Nanobody mutants against a bacterial oxidized purine nucleoside triphosphate hydrolase

The target is a bacterial oxidized purine nucleoside triphosphate hydrolase. Its site spans strands and loops, mixing nonpolar side chains with glycines and charged residues. Structures and outcomes here are all computed, with no affinity measurements behind them.

Target: MKIDWERWVPKDRAVLTFIRCAGRLLLIVKKRGLGQGKVNAPGGRIEASETPEQAAVRETREEVGLTPAGLRAAGCLDFAFADGYSLSCRVFTADGFSGVLTETDEAAPFWCAETDIPYDRMWADDRLWIPLMLDGKGFEGRFIFDGDRMLWHRLTITRQ

Starting nanobody: QVQLQESGGGLVQAGGSLRLSCAASGSLSRILITGWYRQAPGKEREFVAGISRSGITNYADSVKGRFTISRDNDTVYLQMNSLKPEDTAVYYCAAGNSRHRFDDDQAEYWGQGTQVTVSS

This is the structural model for those sequences.
């Protein structure tokens, strides 16, 4: 499978938001579906009328009940899938928040030490770029997946 | 156009073991995650275990340490050890086309179910 990344256009656009507090990340455990138990950050697709930053705030409120503060763009992840679907994801960090942490029917939030991230329960790319994010580096990732199986990747540091 | 067929159910005494099998046929490339649900009389269907294409497994808390899901090509297995009467249910194989982190992973395909009965 070969992708012309120069002319690549994603079918959908999405966000991920990592709230960092006192050496910990806010993560979620998926509660429903065949893949329940998988770990991710708050996130979701960007709606037609939203900026990426607006989507990051909305998705974080919906999933964990918090409003993130001090949003910073950390990187971009481009995903091509074997079935022809595609997605471009903007990654944000937040250095604060307001609101009351809330469990929903879809997700159970938890604070995770940045030194003990459960990569084995997360999507295969996360172990490649999350360390860069935590080290304050900017990044661009390009990935080819078959389901949750990573077939190929290229990761570029865009800001030291 | 995916068909799922369960087998291996039956009657077993508490503390015993059973191994369920789920054979898939049809458009197998559409099967990116496979798993098991169960439904006891008068209760809602509940998730038991799942296995992704890359081999990542997940389990309901009620079965962790006792049940093991595995896959060999197009067949998914559920090894059930240390069975309890509360494990009595119809067990359904289910499969879906979950391709990215924002999919809801809903089951698209279901088997007919196989009865597991655990006597005290």
């Amino acid at each position: 499978m070969k992708i012309d990344w120069e002319r690549w256009v994603p079918k959908d656009r999405a966000v991920l938001t990592f709230i960092r507090c006192a050496g910990r990340l806010l993560l979620i455990v998926k509660k429903r579906g065949l893949g329940q138990g998988k770990v991710n950050a708050p996130g979701g697709r960007i709606e037609a009328s939203e900026t990426p930053e607006q989507a990051a705030v909305r998705e974080t409120r919906e999933e964990v009940g918090l409003t993130p503060a001090g949003l910073r763009a950390a990187g971009c992840l481009d995903f091509a899938f074997a079935d022809g679907y595609s997605l471009s994801c903007r990654v944000f960090t937040a250095d604060g928040f307001s609101g009351v942490l809330t469990e929903t029917d879809e997700a159970a939030p938890f604070w995770c030490a940045e030194t003990d991230i459960p990569y084995d329960r997360m999507w295969a790319d996360d172990r490649l770029w999350i360390p860069l994010m935590l080290d304050g580096k900017g990044f661009e990732g390009r990935f080819i997946f078959d389901g949750d199986r990573m077939l190929w990747h290229r990761l570029t540091i865009t800001r030291q | 156009q995916v068909q799922l067929q369960e087998s291996g159910g039956g009657l077993v005494q508490a503390g015993g073991s059973l191994r369920l099998s789920c054979a898939a046929s049809g458009s197998l490339s559409r099967i990116l995650i496979t798993g098991w649900y169960r439904q006891a009389p008068g209760k809602e269907r509940e998730f038991v275990a799942g296995i992704s294409r890359s081999g990542i497994t997940n389990y309901a808390d009620s079965v962790k340490g006792r049940f093991t899901i595995s896959r060999d090509n197009d067949t998914v297995y559920l090894q059930m050890n240390s069975l309890k009467p509360e494990d009595t249910a119809v067990y359904y194989c289910a499969a879906g086309n979950s391709r990215h982190r924002f999919d809801d992973d809903q089951a698209e395909y279901w088997g007919q179910g196989t009865q597991v009965t655990v006597s005290s």

Numbering is sequential along each chain, with no antibody scheme. Each mutant is made from, and compared with, the current lead, initially the starting nanobody.

F102Y is predicted to be neutral and is not kept. In CDR3, Phe102 lies against the target's Ala14, Leu16, Gly43, Gly44, Leu87 and Cys89. Tyrosine keeps most of this packing, losing Cys89 but hydrogen bonding to the backbone of target Val15. The pocket seems to accept either ring.

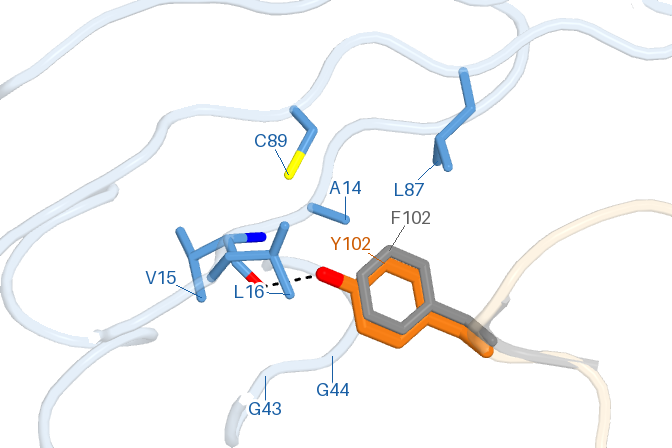
F102Y by target Ala14, Val15, Leu16 and Leu87, with the old side chain gray, the new one orange and target residues blue. Only one of the repeated predictions is pictured each time, with dashes for its possible hydrogen bonds; the discussion ignores those that don't recur across predictions.

T34V/A95G makes no appreciable difference to predicted binding, so the lead stands. These CDR1 and CDR3 positions only graze the target's Leu34 before and after, leaving little direct contact to gain or lose.

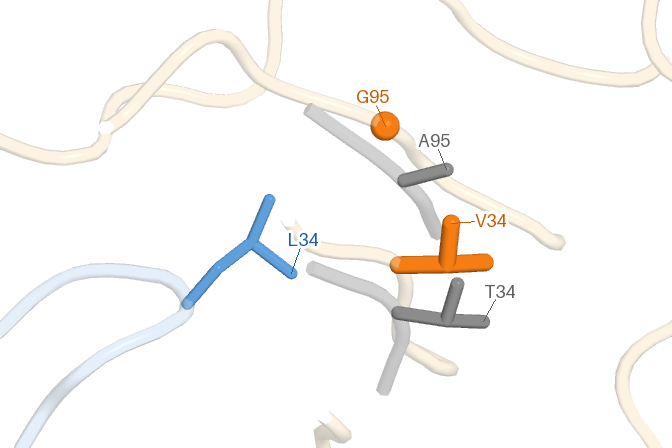
T34V/A95G beside target Leu34.

T34L/F102G is predicted to bind far more weakly. The binder's new Leu34 remains peripheral. Gly102 makes a backbone hydrogen bond to target Arg45 but has no side chain to replace the ring's packing. The emptied pocket is the likelier cause, although the mutations are not separated.

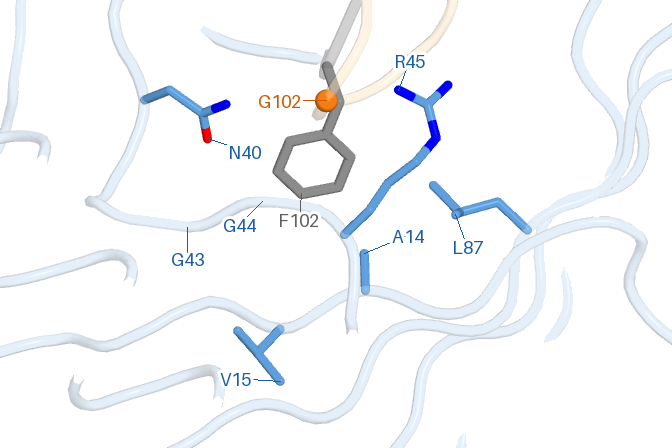
F102G among target Ala14, Gly43, Gly44, Arg45 and Leu87.

A94Y/F102I is much less likely to bind, by the model. At the base of CDR3, a bulky tyrosine replaces an alanine that only brushes target Leu34, while a branched side chain replaces the pocket ring. No reliable pose emerges, so contacts cannot show which change is responsible.

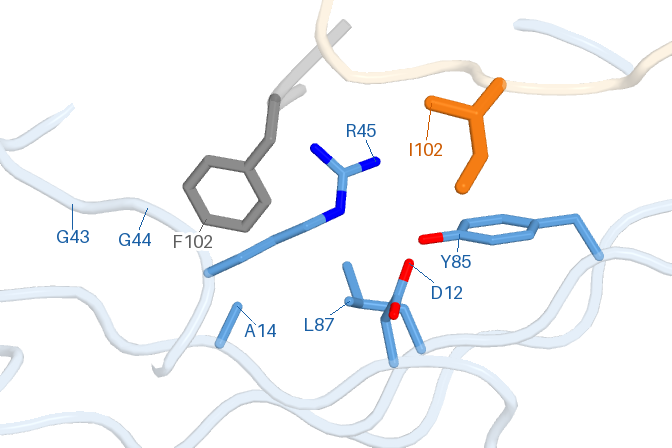
F102I laid onto the earlier design's pose, near target Ala14, Gly44 and Leu87.

S54M/R99N is inferior by the score. In CDR2, Ser54 hydrogen bonds to target Asp148 and rests against it and Arg149; methionine hardly reaches the surface. In CDR3, Arg99 forms a salt bridge with target Asp83 and lies against Tyr85, and the shorter, neutral asparagine does neither. Either loss could account for the decline.

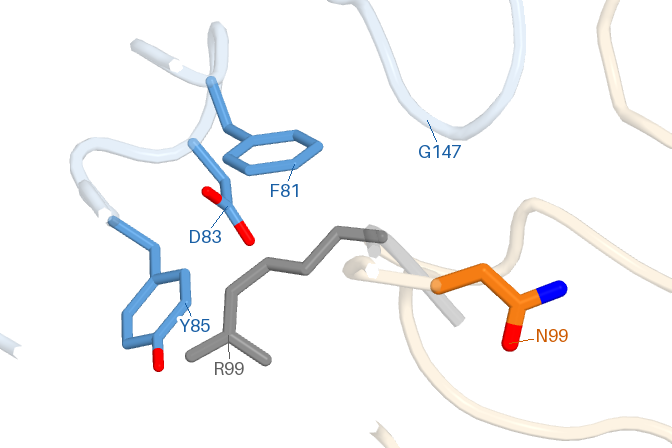
R99N near target Phe81, Asp83 and Tyr85.

R53S/H100S is predicted to bind more tightly and becomes the current lead. In CDR2, Arg53 gives up a salt bridge with target Asp146, while serine hydrogen bonds to that residue's backbone and to Asp148. In CDR3, Ser100 keeps histidine's hydrogen bond to target Arg45 and its contact with Phe81, but loses Tyr85. Smaller side chains may seat the loops more easily, though neither mutation can be credited alone.

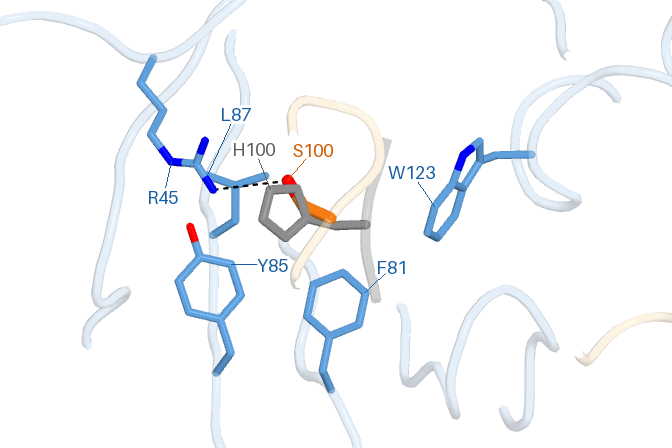
H100S near target Arg45, Phe81 and Tyr85.

S100K/R101N has a strongly negative predicted effect. Arg101 in CDR3 forms salt bridges with the target's Asp125 and Asp126, hydrogen bonds to Asn40 and packs against Leu16 and Trp123. Asparagine lacks both the reach and the charge, and loses all of these. Lys100 trades target Phe81 for Tyr85 and bonds to Arg45 through its backbone. Losing the arginine probably dominates.

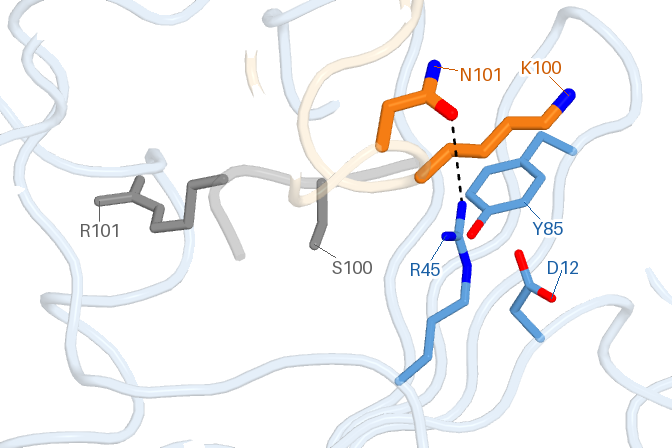
S100K/R101N near target Asp12, Arg45 and Tyr85, with the old binder laid onto the new pose.

F102I/D103S is predicted to be highly deleterious. Isoleucine still touches the target's Ala14, Gly44 and Leu87 and adds Arg45, but loses Leu16 and Gly43. Serine removes the salt bridge from Asp103 in CDR3 to target Arg45, and the binder's Ser100 also loses its bond to that arginine. Poorer pocket filling and lost polar contacts may both contribute.

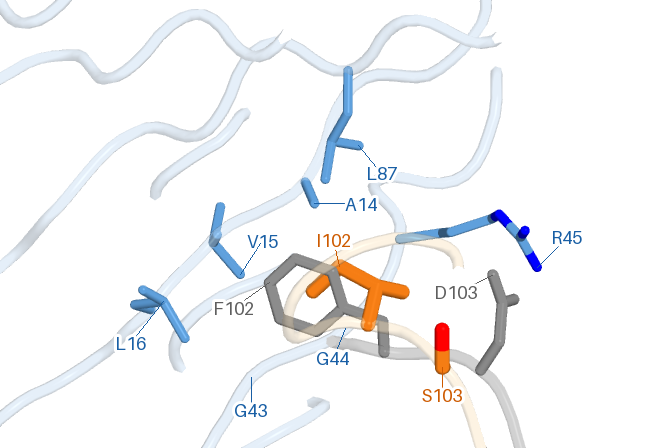
F102I/D103S near target Ala14, Leu16, Gly44 and Arg45.

G96A is superior by the score and is carried forward. This CDR3 position only skims target Leu34 either way, and the binder's Ser100 loses contact with target Phe81, so the contacts do not explain the gain. Alanine might restrain the loop, but that is conjecture.

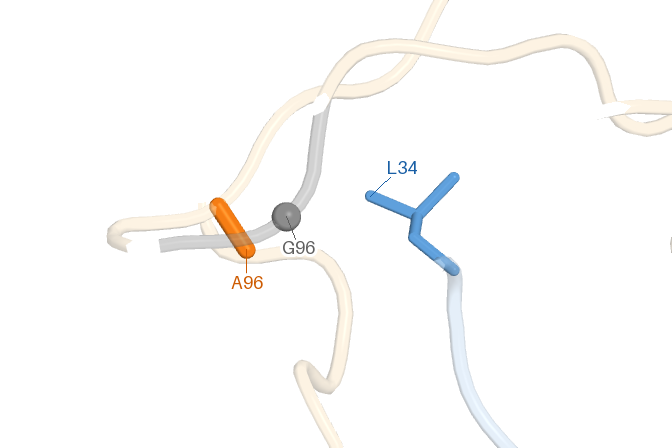
G96A beside target Leu34.

I33V/R99F is predicted to bind more weakly. In CDR1, Val33 keeps isoleucine's contact with target Leu34 and adds Gly35. Phe99 lies against target Asp83 and Tyr85 but cannot form the salt bridge. As with asparagine here, the missing charge is a plausible cause, though again not an isolated one.

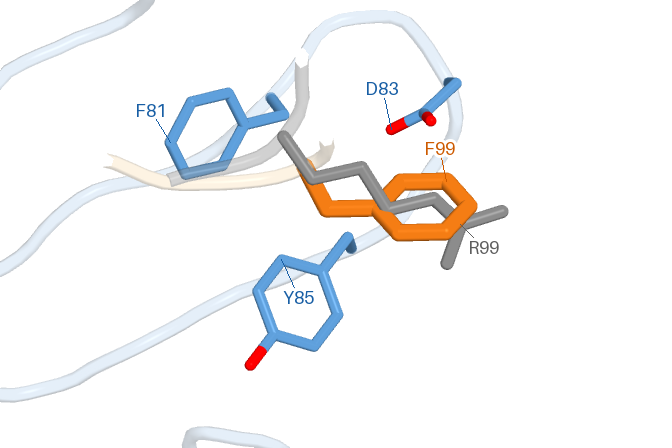
R99F near target Phe81, Asp83 and Tyr85.

T57H/R101D is far less likely to bind, by the model. Thr57 in CDR2 has no stable contact to lose, whereas aspartate at 101 puts a negative charge where arginine paired with target Asp125 and Asp126. Repulsion is a reasonable inference, but the modelled pose is too uncertain to confirm it.

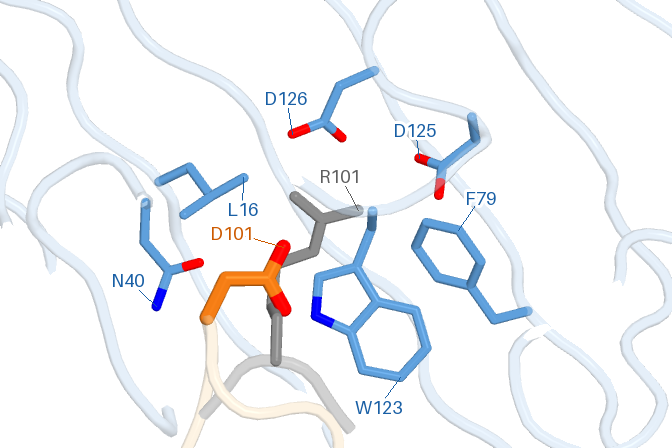
R101D with target Asn40, Trp123, Asp125 and Asp126.

F102V is predicted to be deleterious. Like isoleucine, valine touches the target's Ala14, Gly44, Arg45 and Leu87 but misses Leu16 and Gly43, and the bond from binder Ser100 to Arg45 disappears. This single mutation shows that position 102 matters by itself, and suggests that a small nonpolar group cannot stand in for the ring.

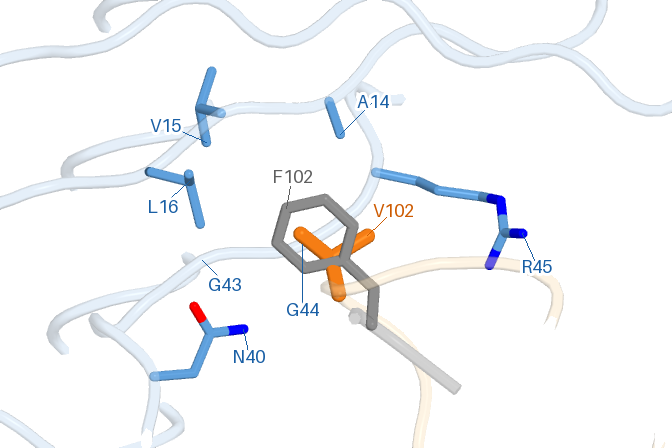
F102V among target Ala14, Leu16, Gly43 and Gly44.

F102V/D104E is markedly inferior by the score. Valine now packs against only target Ala14 and Gly44. In CDR3, Asp104 has just glancing contacts; the longer glutamate reaches a salt bridge with target Lys30 but also approaches the like-charged target Glu106. The drop exceeds that for valine alone, so the new bridge offers no rescue, and repulsion may add to the cost.

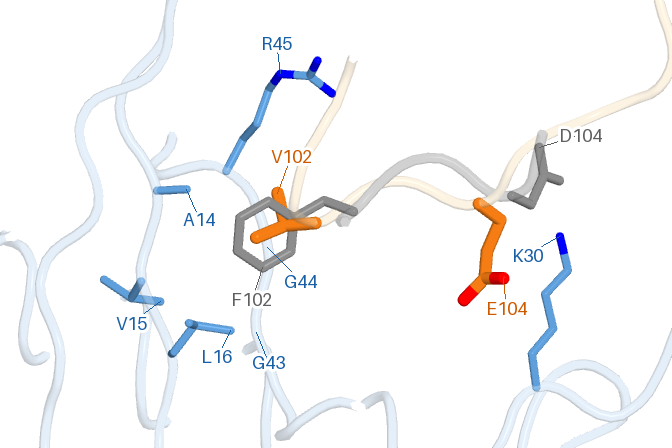
F102V/D104E near target Ala14, Lys30 and Gly44.

I56F/Q106E has a positive predicted effect and takes over as the current lead. In CDR2, Ile56 scarcely meets the target, whereas phenylalanine extends onto its Gly37, Lys38 and Arg121, whose long basic side chains offer surface for a ring. In CDR3, Gln106 has no lasting contact, while glutamate forms a salt bridge with target Arg32. Both additions plausibly help, in unknown shares.

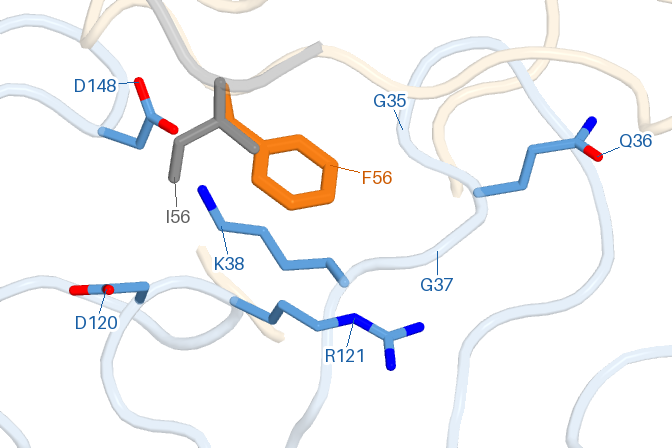
I56F near target Gly37, Lys38 and Arg121.

S53G leaves predicted binding about the same and is not adopted. Glycine loses serine's other hydrogen bonds to target Asp146 and Asp148 but keeps the one from its own backbone to Asp148. The hydroxyl therefore looks dispensable, and the earlier gain with R53S/H100S need not have come from it.

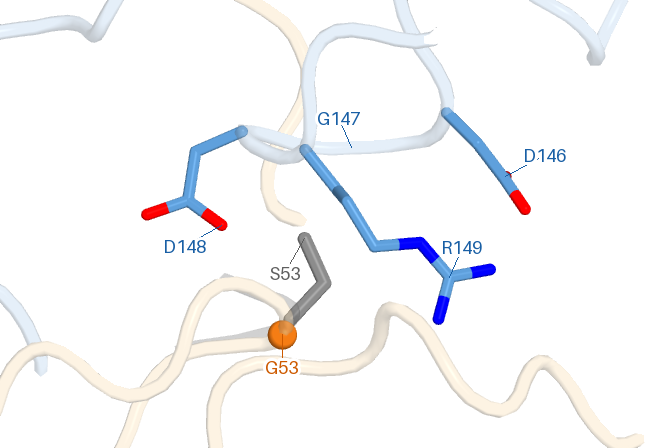
S53G beside target Asp146, Gly147 and Asp148.

F102L/D105S is predicted to bind more weakly. Leucine retains only target Gly44 and Leu87 from the pocket. In CDR3, Ser105 preserves the backbone hydrogen bond with target Leu34 but loses aspartate's salt bridge to Lys30 and its packing on Gly33 and Gly35. Either change could be costly.

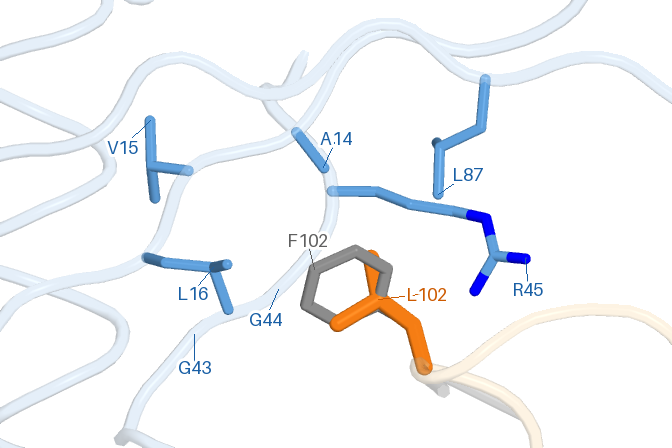
F102L among target Leu16, Gly44 and Leu87.

F56M/A96G is roughly level by the score, and the lead is unchanged. Methionine keeps the contacts with target Lys38 and Arg121 while losing Gly37, so a ring may be unnecessary here. Gly96 stays at the fringe of target Leu34. Reversing G96A carries no clear net cost in this pair, which cautions against treating alanine as essential.

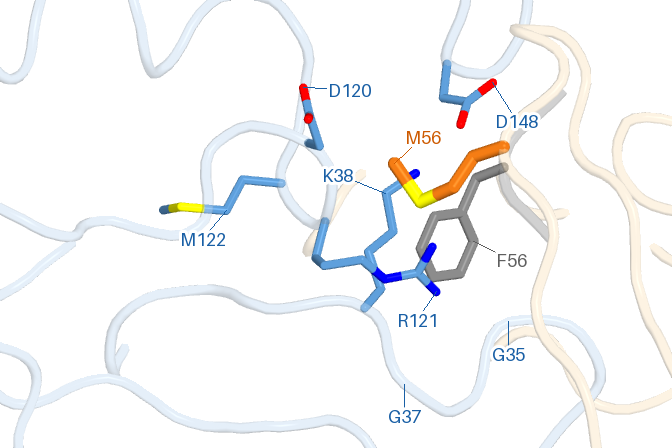
F56M near target Gly37, Lys38 and Arg121.

R30S/F102G is predicted to be severely deleterious. In CDR1, Arg30 forms a salt bridge with target Asp146 and touches Asp83, while serine makes no steady contact. Gly102 again vacates the pocket, offering only a backbone hydrogen bond to target Lys30. The other substitutions at 102 suggest that the missing ring explains much of the fall.

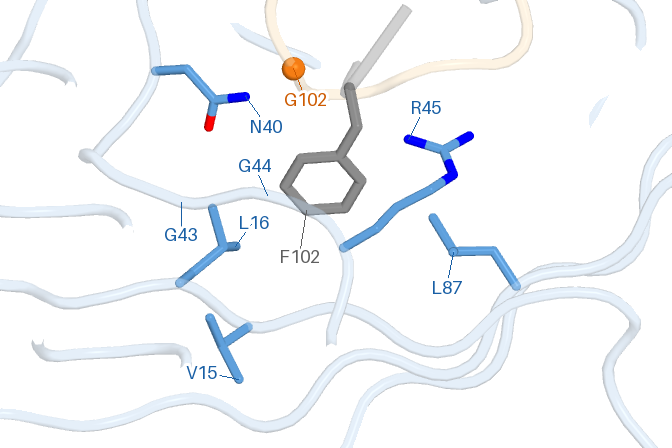
F102G among target Leu16, Gly43, Gly44 and Leu87.

The best design overall carries R53S/I56F/G96A/H100S/Q106E. It is predicted to bind far more tightly than the starting nanobody, with a confidently modelled interface.

Final nanobody: QVQLQESGGGLVQAGGSLRLSCAASGSLSRILITGWYRQAPGKEREFVAGISSSGFTNYADSVKGRFTISRDNDTVYLQMNSLKPEDTAVYYCAAANSRSRFDDDEAEYWGQGTQVTVSS

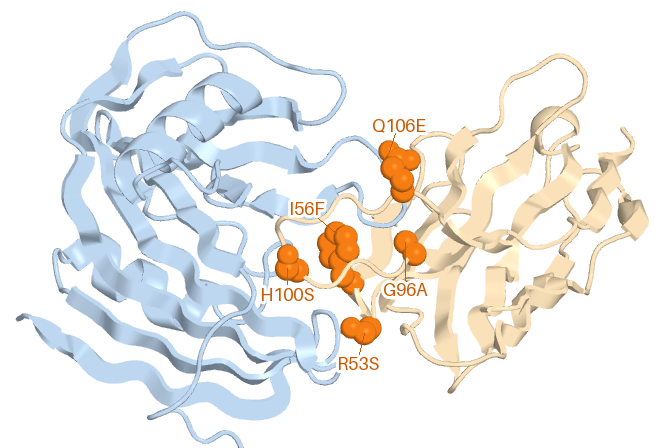
The final complex, with the target pale blue, the binder pale orange and side chains that differ from the start as orange spheres.

The predictions favor a binder centered on CDR3. Position 102 wants an aromatic ring, phenylalanine or tyrosine, in the pocket lined by target Ala14, Leu16, Gly43, Gly44 and Leu87. Position 101 appears to need arginine's length and charge to reach target Asp125 and Asp126. With less certainty, since they come from paired mutations, the predictions favor arginine at 99 for target Asp83 and acidic residues at 103, 105 and 106 for target Arg45, Lys30 and Arg32, respectively.

In CDR2, they favor serine or glycine at 53 and serine at 54 against target Asp148, with phenylalanine or methionine at 56 against target Lys38 and Arg121. Serine at 100 and alanine at 96 are worth retaining, though their roles are less clear. The changes to avoid are glycine or branched aliphatic residues at 102, short neutral or acidic residues at 101, removal of the surrounding salt bridges in CDR3, and probably a longer acid at 104 near target Glu106.